# Fitting a minibinder to a Streptomyces YlxR domain

The starting design is a helical minibinder of 64 residues, which sets its first two helices against a YlxR domain-containing protein from Streptomyces.

Target sequence: MLSMRCVNCAGTVQDFRRLTDAEKTYVAGQKPKHTRLGAYYRCSREGCLRFQRLGNHKDGGSFPKPETKAPGKDSELEAKAKG

Starting binder: GPPHMNVSDEQMREIILSFAEPGNTVQQFMDFLRMNGMSERMIDKYAREFMIAKAEVRREQAAQ

Predicted complex (target, then binder):
């Protein structure tokens, strides 16, 4: 667990964890071929999808939103409406 | 976050190599360690290792 400022959490300091293998695969598809995937960490805040490079918050993105819940086709819209 | 950075020696080496991209400064790395609760003595130690790693990354990129 490493502490750094999370872009998706208004720049507040959050705990970040290592990526899983599946998360690394997703990031590999988003980055150049020779990218050091071990440099990216995921925000541990519940519901947060942020991944970002150690030392460069501008080098990051968000994982896809989980849409596994049946009652909300519009879970993405529901999240924005609350925000 | 936790008040202290709790990493193994191997994880610290990974962090240094990950952080040692050409655009990152030693000050940014030291600030990161300080944010994670590392003592100034250990920050000074790892800052030297970071500078070495950054120089090696630069040489490897120039050799390609």
């Amino acid at each position: 667990m490493l502490s750094m400022r999370c872009v998706n959490c208004a720049g507040t300091v959050q705990d970040f964890r290592r990526l899983t293998d599946a998360e690394k695969t997703y990031v590999a598809g988003q980055k150049p071929k020779h990218t050091r995937l071990g440099a990216y960490y995921r925000c541990s805040r519940e519901g947060c999808l942020r991944f970002q490079r150690l030392g460069n918050h501008k080098d990051g993105g968000s994982f896809p939103k989980p849409e596994t819940k049946a009652p909300g086709k519009d879970s993405e819209l529901e999240a924005k409406a609350k925000g | 976050g936790p008040p202290h950075m709790n990493v193994s020696d191997e994880q610290m080496r990974e962090i240094i190599l990950s952080f040692a991209e050409p655009g990152n400064t030693v000050q940014q790395f030291m600030d990161f360690l300080r944010m994670n609760g590392m003592s100034e003595r250990m920050i000074d130690k790892y800052a030297r290792e970071f500078m070495i790693a950054k120089a090696e990354v630069r040489r490897e990129q120039a050799a390609q």

On binder helix 1, Gln11 rests against target Arg18, while Glu14 and Glu21 form salt bridges with target Arg36 and Arg53, respectively. The binder's Ile15, Phe19 and Phe32 gather around target Leu2 and Leu54, and Met35 and Asn36 of helix 2 meet the target strand at Ser3. All structures and binding effects here are predictions, and experiments might show otherwise.

## 1. Binder positions 14 and 36

With lysine in place of Glu14 and aspartate in place of Asn36, the modelled interface deteriorates sharply. Glu14 pairs with target Arg36, and Asn36 hydrogen-bonds to the backbone of target Ser3. The candidate has no reliable placement, so charge repulsion and a lost hydrogen-bond donor are only possible causes. The starting design remains the current lead.

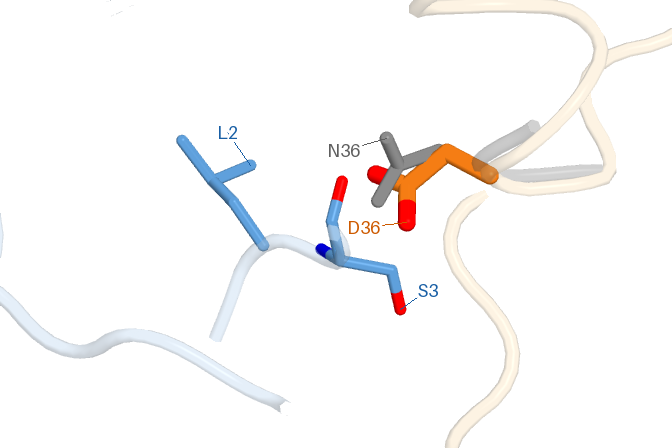
Aspartate in place of Asn36, overlaid on the earlier pose near target Leu2 and Ser3, with the old side chain gray, the new orange and target residues blue. Each close-up shows one of several predicted models, with close polar atoms joined by dashes; the description keeps to bonds found in a majority of the models.

## 2. Binder positions 11 and 14

Glutamate in place of Gln11, together with aspartate in place of Glu14, is favored by the calculation. Position 11 turns simple contact with target Arg18 into a salt bridge, and Asp14 pairs with that arginine as well as target Arg36. Better charge matching probably helps, though the two contributions cannot be separated. Both changes are carried forward.

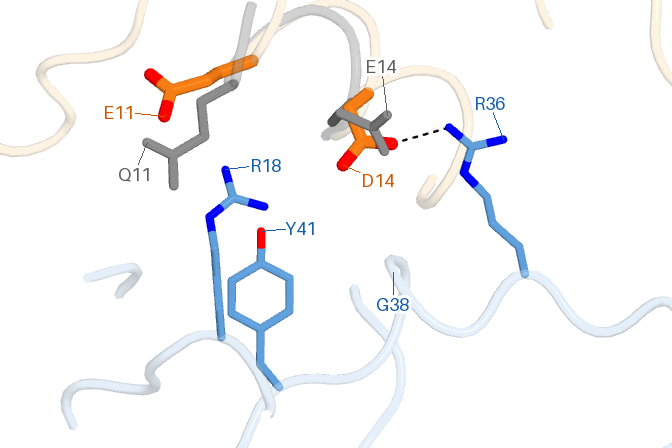
Glutamate in place of Gln11 and aspartate in place of Glu14, beside target Arg18 and Arg36.

## 3. Binder position 36

Tyrosine in place of Asn36 is strongly disfavored. The small amide on helix 2 fits against target Leu2 and Ser3 and bonds to the latter's backbone. With tyrosine, no dependable pose emerges, perhaps because a bulky ring cannot reproduce that close approach.

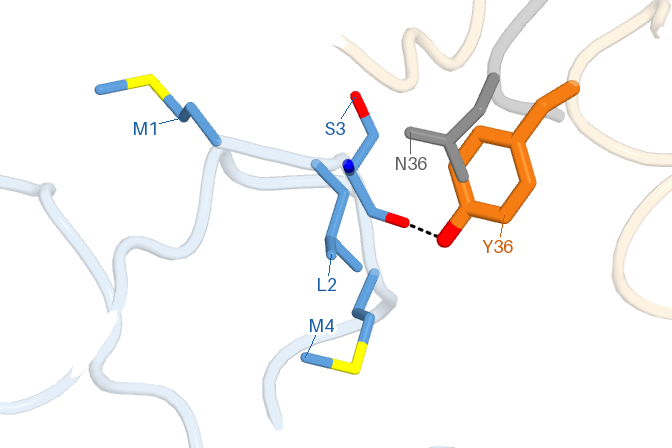
Tyrosine in place of Asn36, near target Leu2, Ser3 and Met4.

## 4. Binder position 35

With asparagine in place of Met35, the modelled interface deteriorates. Methionine reaches from helix 2 to target Ser3, Met4 and Val13, whereas the shorter, polar asparagine holds no lasting contact. Losing that packing is the likely cost.

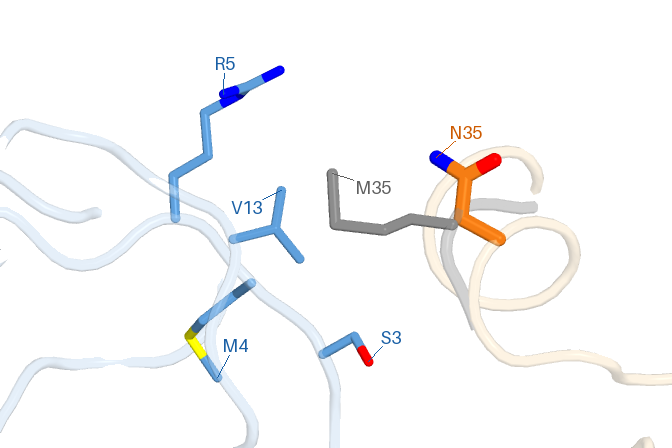
Asparagine in place of Met35, near target Ser3, Met4 and Val13.

## 5. Binder position 18

Threonine in place of Ser18 improves the modelled interface and joins the current lead. Serine touches target Ala39 and makes a backbone hydrogen bond with target Arg53. Threonine keeps the alanine contact, bonds to target Arg36 and meets target Leu54. Its extra methyl group may help offset the packing that binder Leu17 and Glu21 lose against the arginines.

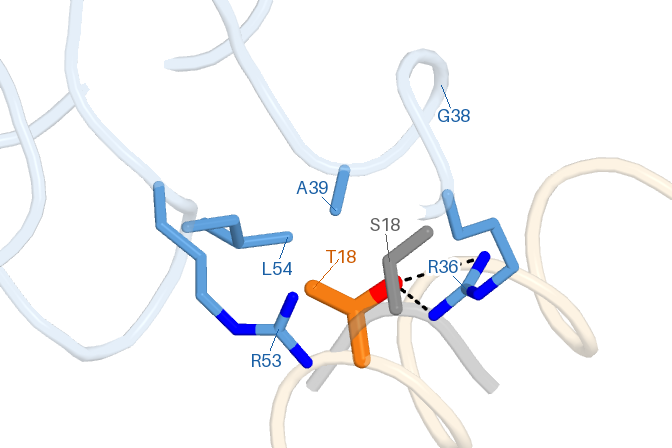
Threonine in place of Ser18, among target Arg36, Ala39, Arg53 and Leu54.

## 6. Binder positions 18 and 21

A candidate with tryptophan in place of Thr18 and asparagine in place of Glu21 is heavily disfavored. Thr18 nestles among target Arg36, Ala39 and Leu54, and Glu21 pairs with target Arg53. Crowding by the indole and loss of the charge could both matter, but the new pose is too uncertain to tell.

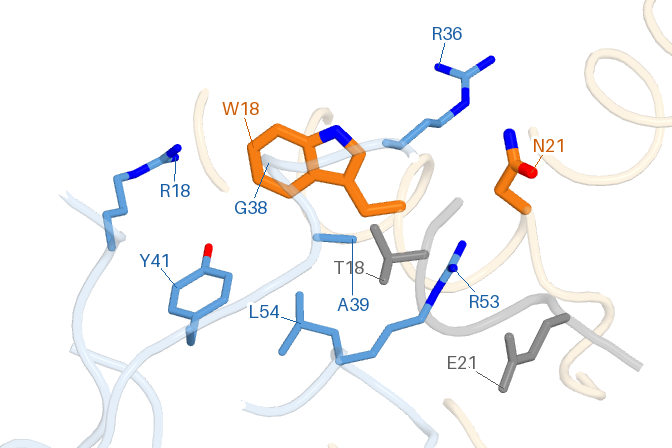
Tryptophan in place of Thr18 and asparagine in place of Glu21, near target Arg36, Ala39 and Arg53.

## 7. Binder positions 1 and 11

Given proline in place of Gly1 and aspartate in place of Glu11, the modelled interface deteriorates. Neither residue at position 1 engages the target steadily, and the shorter acid at 11 still pairs with target Arg18. The contacts leave this result unexplained.

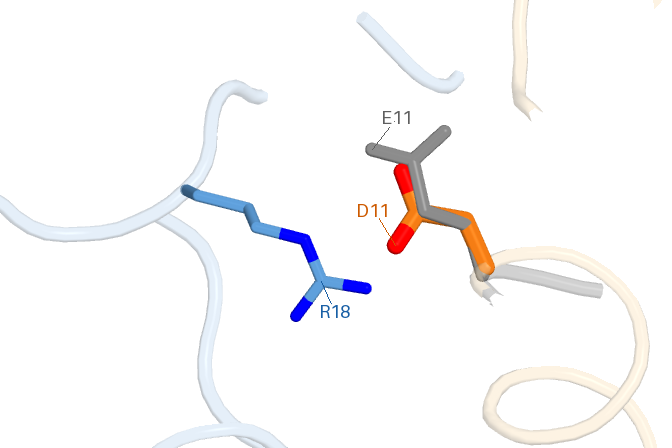
Aspartate in place of Glu11, beside target Arg18.

## 8. Binder position 22

The calculation favors asparagine in place of Pro22. Proline, at the end of helix 1, has no persistent partner, but the amide hydrogen-bonds to target Arg53 and the backbone of target Leu54. Its ability to both accept and donate bonds seems to suit this spot. Binder Leu17 also regains contact with target Arg36, and the change is kept.

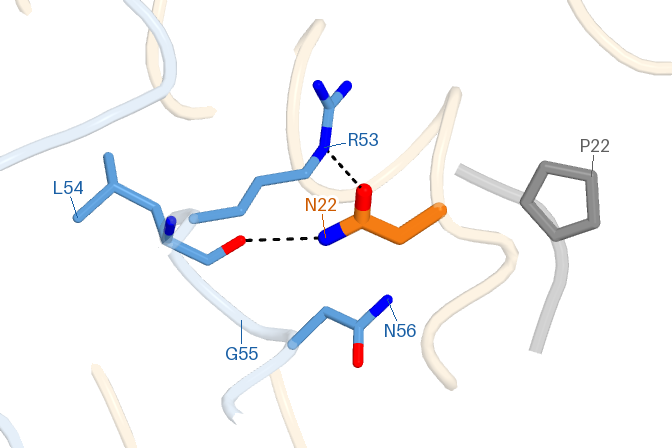
Asparagine in place of Pro22 near target Arg53 and Leu54, with the old binder overlaid on the new pose.

## 9. Binder position 18

With aspartate in place of Thr18, the modelled interface deteriorates greatly. Aspartate forms a salt bridge with target Arg36 and still touches target Ala39, but gives up threonine's packing against target Arg53 and Leu54. The ion pair may not repay the cost of stripping water from a carboxylate.

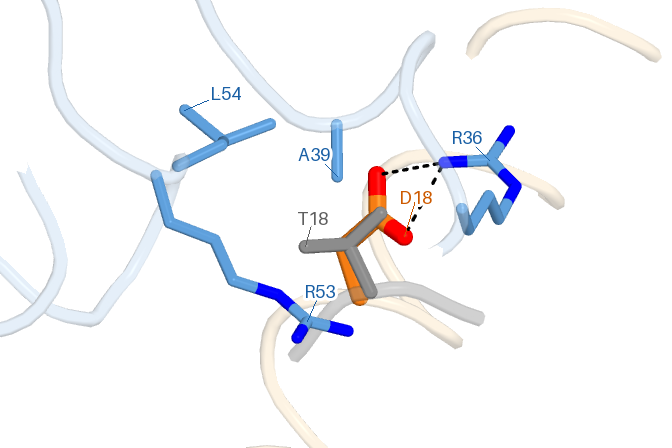
Aspartate in place of Thr18, among target Arg36, Ala39, Arg53 and Leu54.

## 10. Binder positions 15 and 19

Valine in place of Ile15, combined with isoleucine in place of Phe19, is strongly disfavored. Position 15 keeps target Leu54 but loses target Leu2. Where phenylalanine covers target Leu54 and Gly55, isoleucine only grazes the leucine. Thinner hydrophobic packing is a plausible cause, with neither change tested alone.

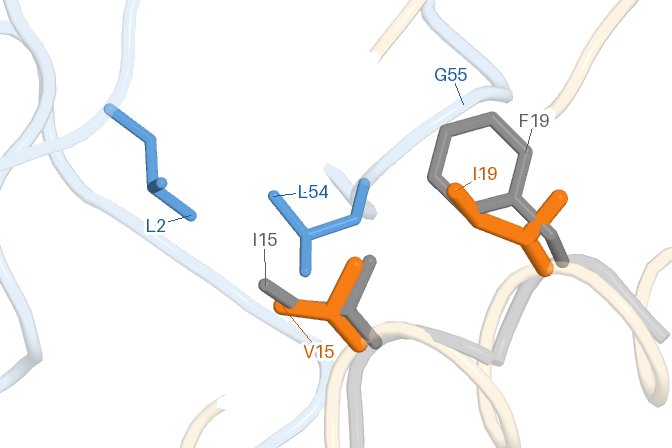
Valine in place of Ile15 and isoleucine in place of Phe19, near target Leu2, Leu54 and Gly55.

## 11. Binder positions 18 and 60

With serine in place of Thr18 and methionine in place of Glu60, the modelled interface improves. Serine trades the hydrogen bond to target Arg36 for bonds to target Arg53 and the Leu54 backbone, while position 60, on helix 3, has no stable contact either way.

Elsewhere, binder Asp14, Glu21 and Asn36 gain packing, and Met35 loses target Met4 and Val13. Serine may fit better now that Asn22 is present, but the credit cannot be divided. Both changes enter the current lead.

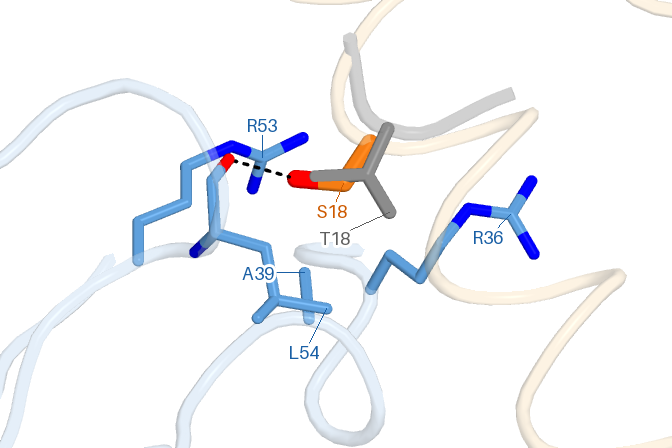
Serine in place of Thr18, among target Arg36, Ala39, Arg53 and Leu54.

## 12. Binder positions 18 and 21

Glutamate in place of Ser18 and tyrosine in place of Glu21 are together heavily disfavored. Glu18 takes over the salt bridges that Glu21 makes with target Arg36 and Arg53, while tyrosine finds no steady partner. Serine's hydrogen bonds go, as does the bond from Asn22 to target Arg53, suggesting that relocated charge cannot replace this network.

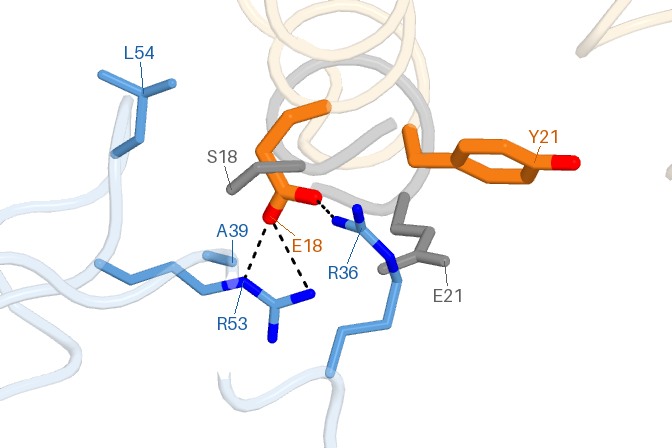
Glutamate in place of Ser18 and tyrosine in place of Glu21, near target Arg36 and Arg53.

## 13. Binder position 13

Tryptophan in place of Arg13 makes the modelled interface deteriorate sharply. The change removes a positive charge close to target Arg36, which might seem helpful, but the ring makes no sustained contact. Binder Asp14 loses target Gly38, and Ser18 loses its bond to target Arg53 while gaining packing on target Leu54. The harm may therefore be indirect.

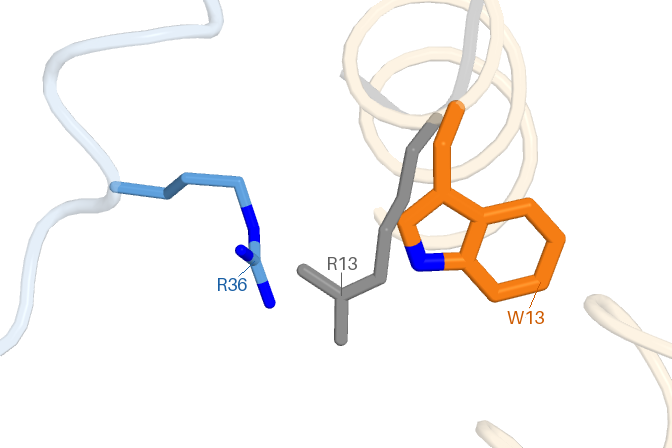
Tryptophan in place of Arg13, near target Arg36.

## 14. Binder position 35

Glutamate in place of Met35 leaves the modelled interface about as good as before, and is not adopted. Methionine's contact with target Ser3 disappears, while binder Met5 gains target Leu2. Met35 now touches less of the target than when asparagine was tried, so there may be less to lose.

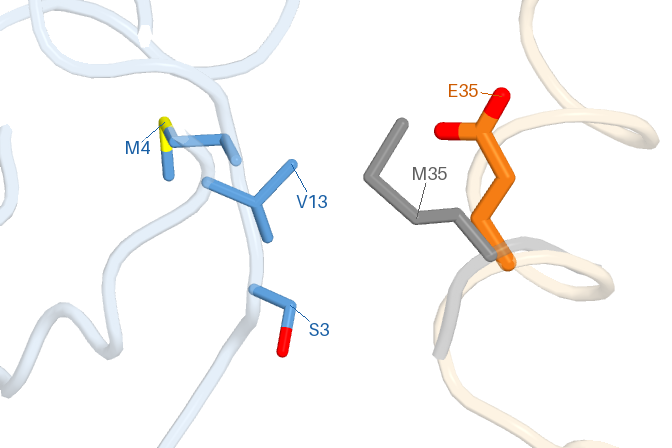
Glutamate in place of Met35, near target Ser3, Met4 and Val13.

## 15. Binder positions 14 and 24

Lysine in place of Asp14, paired with histidine in place of Asn24, is strongly disfavored by the calculation. Asp14 lies against target Gly38, and the loop residue Asn24 bonds to the backbone of target Gly55. The candidate cannot be placed with confidence. Nearby arginines may repel lysine, although here, as in candidate 1, a second change clouds the inference.

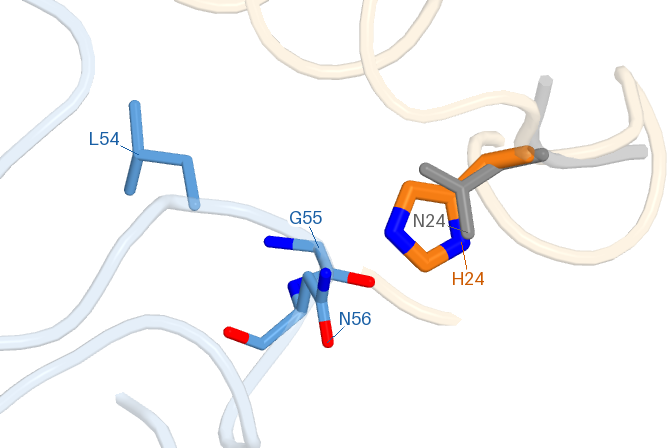
Histidine in place of Asn24, overlaid on the earlier pose near target Leu54, Gly55 and Asn56.

## 16. Binder position 21

With aspartate in place of Glu21, the modelled interface deteriorates severely. The salt bridges to target Arg36 and Arg53 survive, yet binder Ser18 loses its hydrogen bonds and Asp14 leaves target Gly38. The shorter acid may reach its partners only by shifting helix 1.

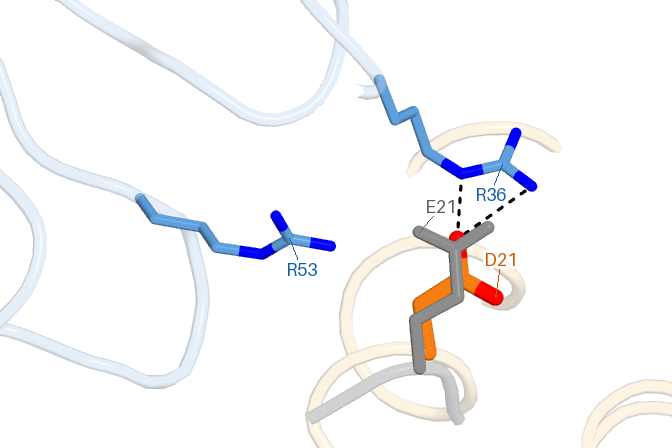
Aspartate in place of Glu21, beside target Arg36 and Arg53.

## 17. Binder position 15

The calculation is essentially indifferent to serine in place of Ile15, so the current lead stands. Serine only brushes target Leu2 and Leu54, against which isoleucine packs, and some other helix 1 contacts lapse. New contacts may compensate: binder Asn6 and Glu11 bond to the backbone of target Met1, and binder Val7 meets target Leu2.

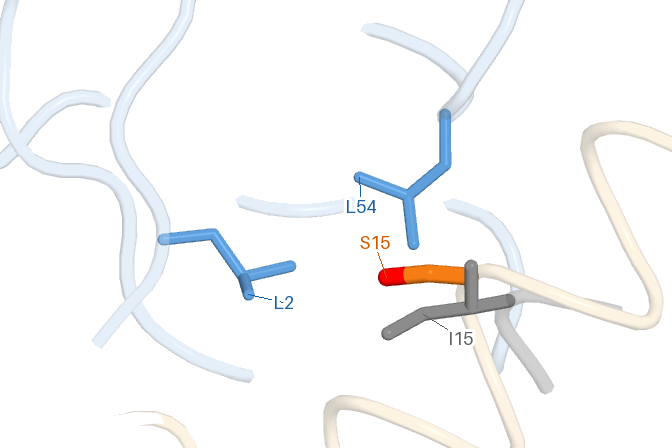
Serine in place of Ile15, near target Leu2 and Leu54.

## 18. Binder position 15

Threonine in place of Ile15 is neither favored nor disfavored, and isoleucine stays. Threonine retains target Leu54 but loses target Leu2, which binder Met5 now touches, while Asp14 gains a salt bridge with target Arg18. This tolerance points toward the loss of Phe19 as the larger problem in candidate 10.

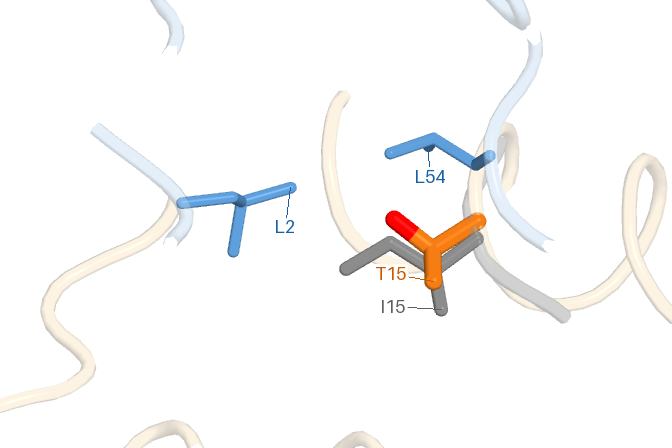
Threonine in place of Ile15, near target Leu2 and Leu54.

## 19. Binder position 22

Tryptophan in place of Asn22 is heavily disfavored. The ring lies against target Arg53 and Asn56, but the amide's hydrogen bonds to that arginine and the target Leu54 backbone are gone. Added surface appears to be a poor substitute for directed polar bonds here.

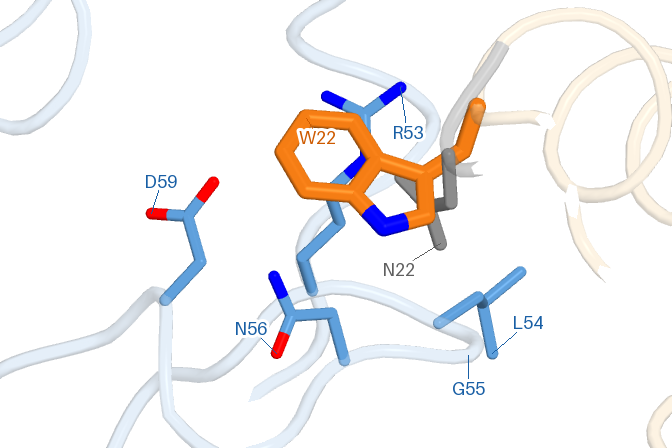
Tryptophan in place of Asn22, near target Arg53, Leu54 and Asn56.

## What this target wants from a binder

The best design overall is candidate 11: GPPHMNVSDEEMRDIILSFAENGNTVQQFMDFLRMNGMSERMIDKYAREFMIAKAEVRRMQAAQ

It carries glutamate in place of Gln11, aspartate in place of Glu14, asparagine in place of Pro22 and methionine in place of Glu60. Its interface is confidently predicted, and the calculation favors it greatly over the start.

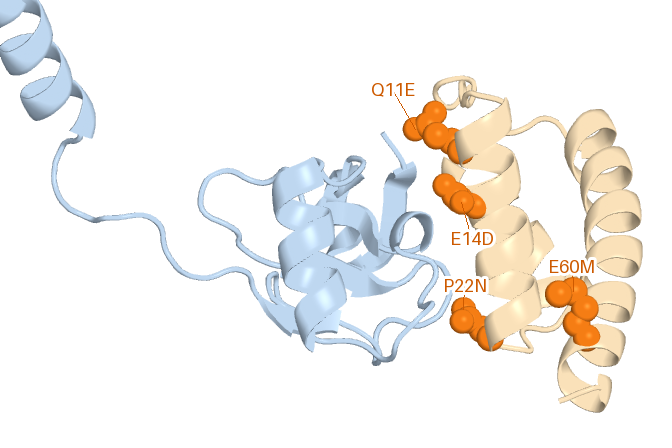
The final complex, with the target pale blue, the binder pale orange and side chains that differ from the start as orange spheres.

The predictions favor an acidic helix 1 facing the target's arginines. In the final design, Glu10 pairs with target Arg18, Glu11 and Asp14 rest against target Arg18 and Gly38, and Glu21 bridges target Arg36 and Arg53. Reach appears to matter along with charge, since aspartate cannot stand in at 21.

They also favor compact hydrogen-bonding residues: serine or threonine at binder position 18, and asparagine at 22 and 36. Binder Asn24 adds a bond to the target backbone, though it is never changed alone. Binder Phe19 and Phe32 cover the target's leucines, with Phe19 probably important and Phe32 untested. Position 15 accepts smaller polar residues, while tolerance at 35 varies with the replacement or its surroundings.

The calculation argues against large rings at binder positions 13, 22 and 36 and against aspartate at 18. Less certainly, because the evidence comes from paired changes, it also disfavors lysine at 14, larger residues at 18 and loss of the acid at 21.